# Side-chain replacements in a minibinder against a SiaC family protein

The target was a SiaC family regulatory phosphoprotein domain-containing protein from unclassified Bacteroidota.

Target sequence: MENLIYKSTKSTPDINLDATNNLIEISGQSYPEDSTTFYQPVFSWIKEYLTQATSKVNVKFKLVYLNTSSSKCVMTILDMLEDAHAEGKEIVVNWHYDSENDAALESGEDFREDLDLNFNLVED

Starting binder sequence: QSEEERLERAVEMVLEIYRENEEKFAGASRKYRRREMQKVKDDGVRRLAKEFGVSYEDAMAIVIRRV

All structures and binding effects here were predicted from modelled interfaces, and none was measured.

## 1. R30K and Q38V

In the binder's second helix, R30 packed against target E106 and formed salt bridges with E109 and D110, while Q38 hydrogen-bonded to target Y65 and the L66 backbone. With these replacements, the modelled interaction got much weaker. K30 kept only the E109 bridge, and V38 rested against target T68. Lysine's less extensive charged group, valine's inability to hydrogen-bond, or both could have been responsible.

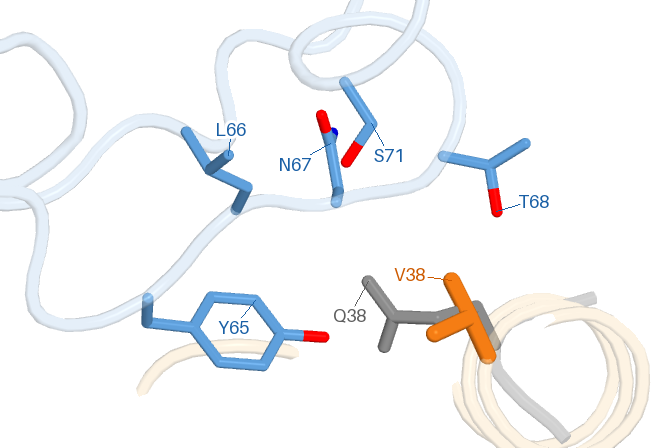
Q38V beside target Y65, L66 and T68, with the old side chain gray, the new one orange and target residues blue. Here and below, any dashes link polar atoms that lie close in one sampled model; the text follows the consensus of the predictions, so the two can differ.

## 2. R34H

Binder R34, also in helix 2, lay against target E106 and paired with the charges of E106 and D110. The mutant was less likely to bind, by the model. H34 made a hydrogen bond to target S107 instead. Shorter and mostly uncharged, histidine was probably a poor partner for this acidic helix.

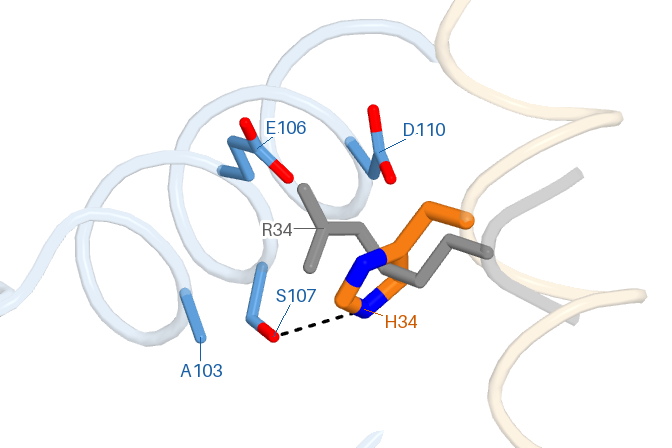
R34H with target E106, S107 and D110.

## 3. R46D, Y56L and E57D

Binder R46 formed a salt bridge with E33 in a target loop. From helix 3, Y56 touched target P32 and E33 and hydrogen-bonded to N67, while E57 lay along S11 and Y31 to E33, bonding to the E33 backbone. Predicted binding became far less likely, and the model could not place the mutant reliably. Charge reversal near E33 and shorter side chains were plausible but inseparable causes.

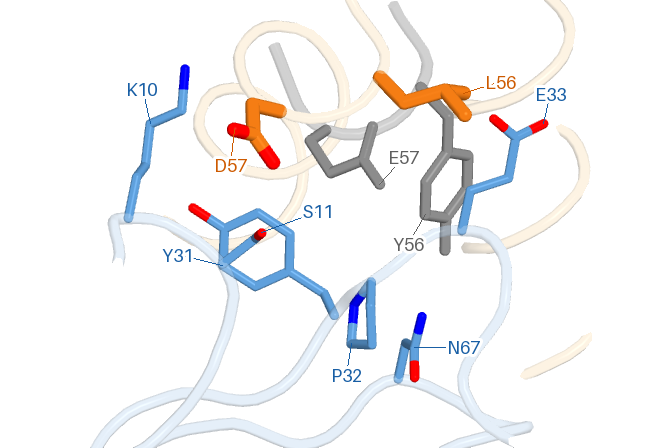
E57D and Y56L overlaid on the parent's pose, near target Y31, P32, E33 and N67.

## 4. R34K and R46A

This mutant replaced the arginines that paired with target E106 and D110 (R34) and with E33 (R46). The modelled interaction weakened greatly. K34 held D110 and hydrogen-bonded to S107 but lost E106, and A46 made no lasting contact. Keeping a positive charge at 34 may have been insufficient, although losing the E33 bridge could also explain the result.

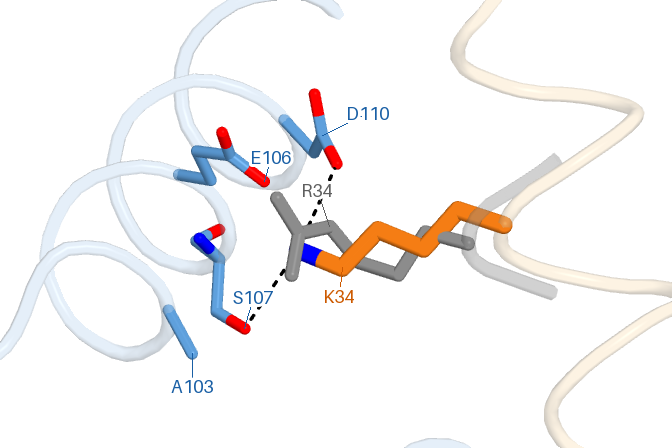
R34K with target E106, S107 and D110.

## 5. Q38M, K39N and E57D

Binder Q38 hydrogen-bonded to target Y65 and L66, K39 only grazed T68, and E57 lay against S11 and the Y31 loop. By the model, this mutant was much less likely to bind. No dependable pose emerged. E57D had also appeared in mutant 3, raising the possibility that aspartate was too short to reach the loop backbone.

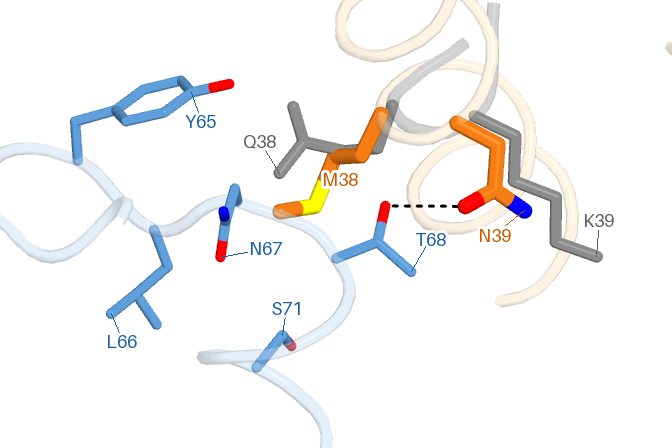
Q38M and K39N near target Y65, L66, N67 and T68.

## 6. K41F, E57Y and D58V

In the parent sequence, K41 brushed target Y65, E57 bonded to the E33 backbone, and D58 formed a salt bridge with K10. The modelled interaction became far weaker, with the binder's placement uncertain. Valine could not pair with K10, and the aromatic rings may have been too bulky, but no replacement was tested alone.

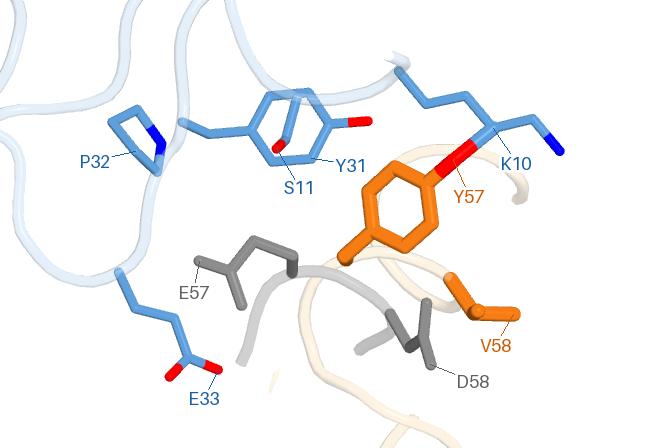
E57Y and D58V with target K10, S11, Y31 and E33.

## 7. R30I and R34Q

Together, binder R30 and R34 engaged target E106, E109 and D110. Replacing them made binding much less likely, by the model. I30 had no persistent contact, and Q34 hardly reached E106 and D110. The acidic helix apparently needed positive partners, which a polar but neutral glutamine could not provide.

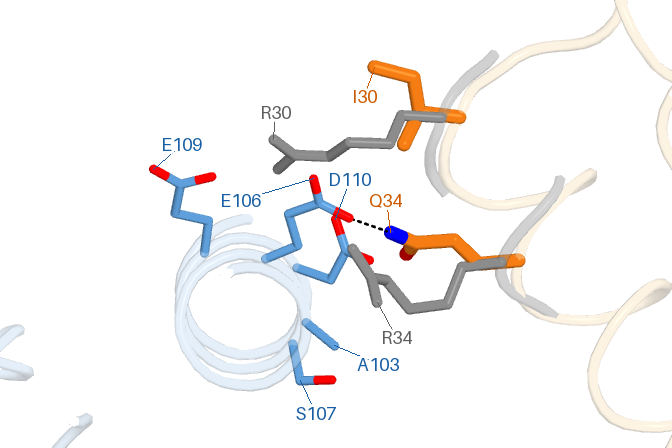
R34Q and R30I facing target E106, E109 and D110.

## 8. R30H, R34Y and Y56M

The same arginines facing the acidic helix were replaced along with Y56, the binder's link to target P32, E33 and N67. Predicted binding was far weaker, and no reliable arrangement was found. Disturbing separate parts of the interface at once may have left too little to orient the binder.

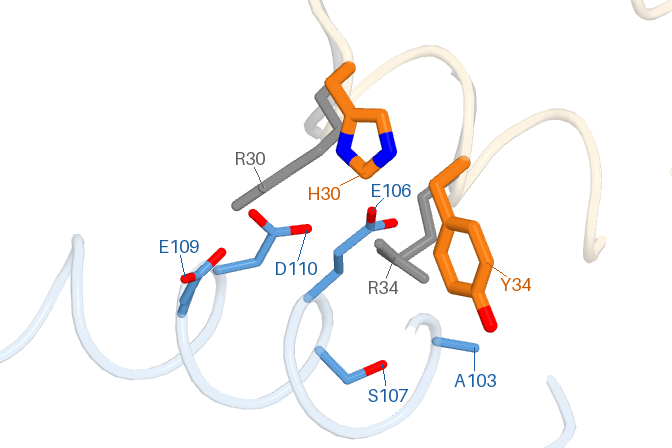
R34Y and R30H superimposed on the parent's pose, near target E106, E109 and D110.

## 9. Y56F

Binder Y56 packed against target P32 and E33 and hydrogen-bonded to N67. Phenylalanine retained the ring and removed only the hydroxyl. The mutant was much less likely to bind, by the model, and had no trustworthy pose. This isolated change suggested that the hydroxyl mattered, probably through N67. Its loss could also have contributed in mutants 3 and 8.

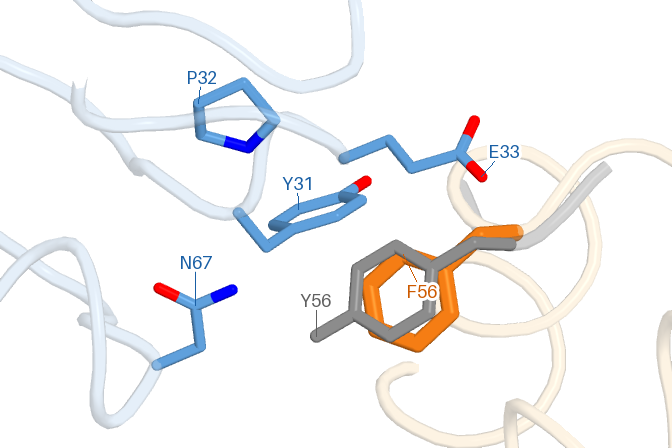
Y56F with target P32, E33 and N67.

## 10. K31N, M60F and I64Q

Binder K31 lay against target D110 and paired with D114, while M60 and I64 in helix 3 packed against target Y31 and Y65. The modelled interaction got substantially weaker. N31 scarcely touched D110, F60 contacted Y31 and N67, and Q64 kept only Y65. The lost charge at 31 or added polarity at 64 could have been costly, and the effect of F60 remained unresolved.

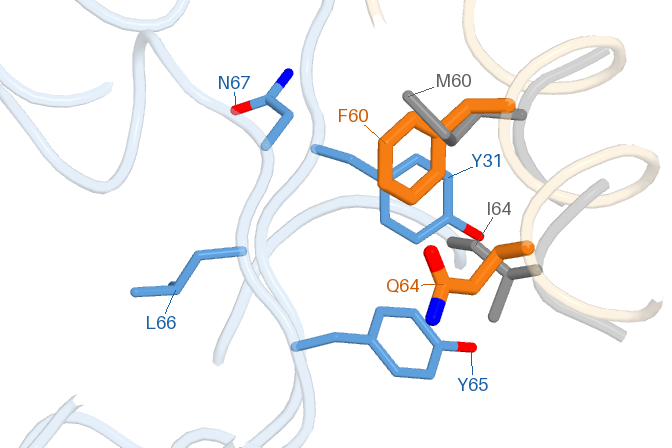
M60F and I64Q against target Y31, Y65 and N67.

## 11. M13E, E23K and Q38M

M13 and E23, in binder helix 1, had no regular contact with the target, whereas Q38 hydrogen-bonded to Y65 and the L66 backbone. The modelled interaction got stronger, and this mutant became the parent sequence. M38 packed against target N67 and T68, while E13 and K23 stayed off the interface. Flexible methionine may have fitted this surface well, though the helix 1 replacements could have helped indirectly. Evidently the hydrogen bonds of Q38 were dispensable.

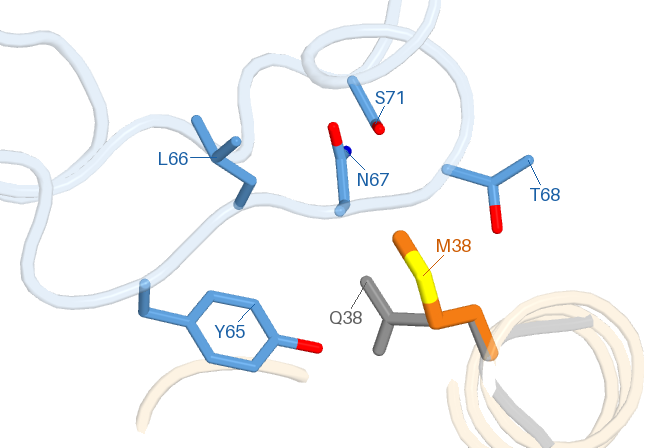
Q38M with target Y65, L66, N67 and T68.

## 12. R34H

In the new parent sequence, R34 touched target S107 and D110 and formed a salt bridge with D110. Histidine made binding far less likely, by the model. H34 hydrogen-bonded to S107 and still touched D110, but the bridge was gone. As in mutant 2, a neutral contact seemed unable to substitute for the charge pair.

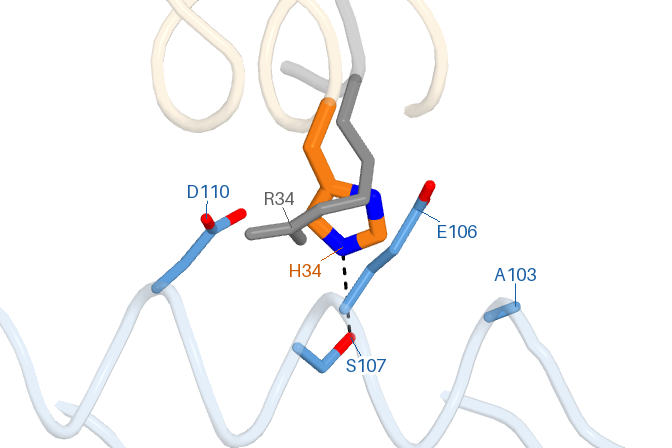
R34H near target E106, S107 and D110.

## 13. A59L

A59, in binder helix 3, had no sustained contact with the target. The mutant was more likely to bind, by the model, and was carried forward. L59 also stayed off the interface. Elsewhere, binder R34 regained its bridge to target E106, R46 bonded to the E33 backbone and E57 to S11, while R30 lost its bridges to E109 and D110. Leucine may have altered packing within the binder, but no direct contact explained the gain.

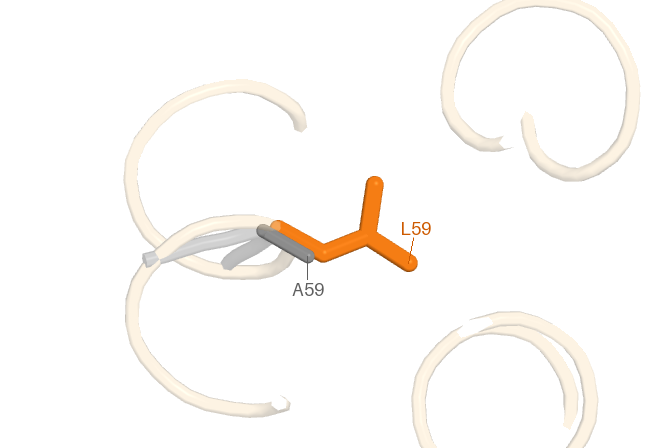
A59L, with no target residue near enough to be drawn.

## 14. Q1M and M60F

Q1, at the binder's N-terminus, made no stable target contact, and M60 packed against target Y31. The modelled interaction strengthened, making this the parent sequence. M1 remained free of the target, while F60 touched Y31 and N67. Binder D42 gained a hydrogen bond to the target T68 backbone, and binder R65 reached target Q29 and Y65, although I64 lost Y31. Aromatic packing was a plausible cause, but Q1M was not separated from it. The loss in mutant 10 therefore probably arose from K31N or I64Q.

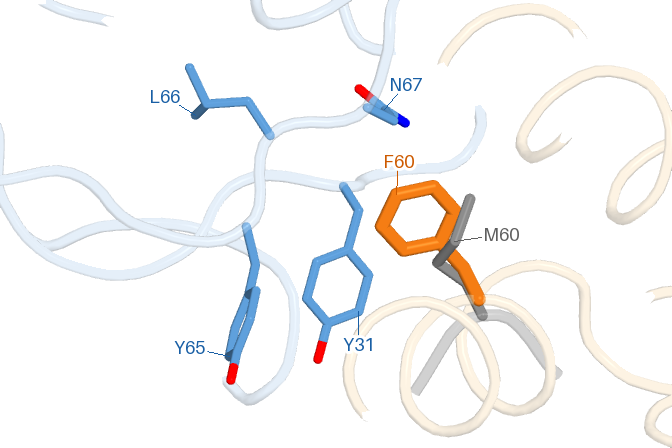
M60F with target Y31, Y65 and N67.

## 15. R34Y and M38A

Binder R34 paired with target E106 and D110, while M38 now only skimmed L66 and T68. By the model, the mutant was much less likely to bind. Y34 packed against target A103 and E106 and hydrogen-bonded to S107, and the A38 backbone bonded to T68. Lost salt bridges again seemed the likeliest cause, though shrinking residue 38 may have contributed.

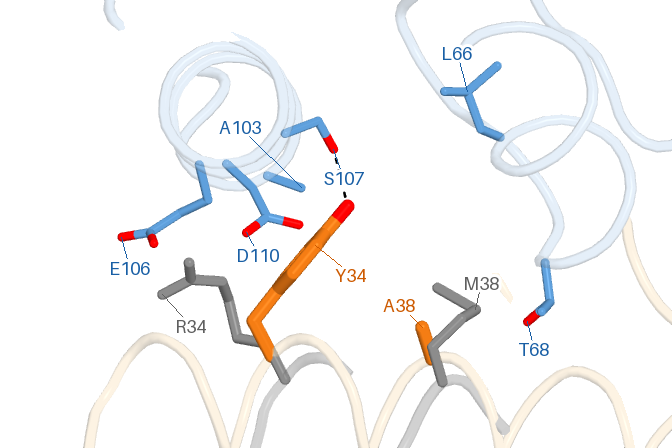
R34Y and M38A with target T68, E106, S107 and D110.

## 16. R30K and I64V

Binder R30 formed a salt bridge with target E106, and I64 packed against Y65. The modelled interaction was about unchanged, and the parent sequence was retained. K30 lost steady contact, V64 still touched Y65, and binder K31 gained a bridge to target D114. Both positions seemed to tolerate conservative replacement here, perhaps helped by that new bridge.

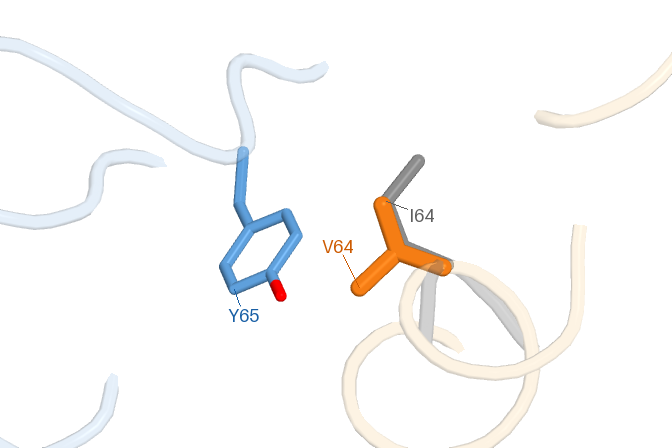
I64V beside target Y65.

## What the predictions favored

Mutant 14 was the best design, carrying Q1M, M13E, E23K, Q38M, A59L and M60F. It had a confidently modelled interface and was predicted to be far more likely to bind than the starting design.

Final binder sequence: MSEEERLERAVEEVLEIYRENEKKFAGASRKYRRREMMKVKDDGVRRLAKEFGVSYEDLFAIVIRRV

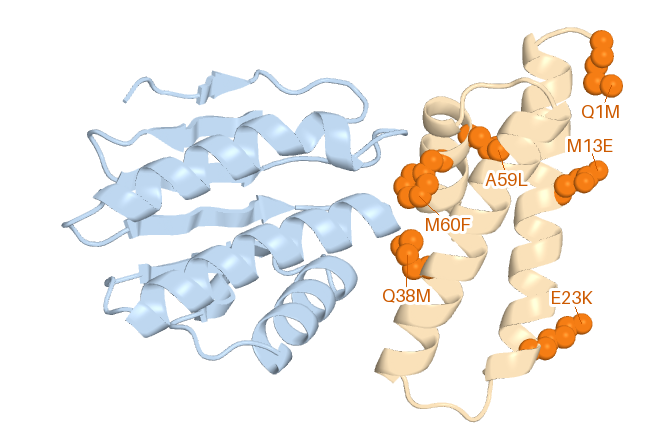
The final complex, with the target pale blue, the binder pale orange and side chains differing from the start as orange spheres.

Opposite the target's acidic helix (E106, D110, E113), the predictions favored positive side chains at binder positions 30, 31 and 34. Arginine at 34 had the strongest support, since every mutant lacking it fared worse, whereas position 30 eventually tolerated lysine.

Against target Y31 and Y65, they favored nonpolar packing from binder F60, A61 and isoleucine or valine at 64. Methionine at 38 and leucine at 59 accompanied gains, the latter without touching the target.

Polar contacts completed the modelled interface: binder Y56 to target N67, E57 to S11 and the E33 backbone, R46 to that same backbone, D58 to K10, D42 to T68, and R65 to Q29. The clearest changes to avoid were replacing R34 with histidine and removing the Y56 hydroxyl. The predictions also disfavored replacing R46 or E57, although those replacements were only tested in combination with others.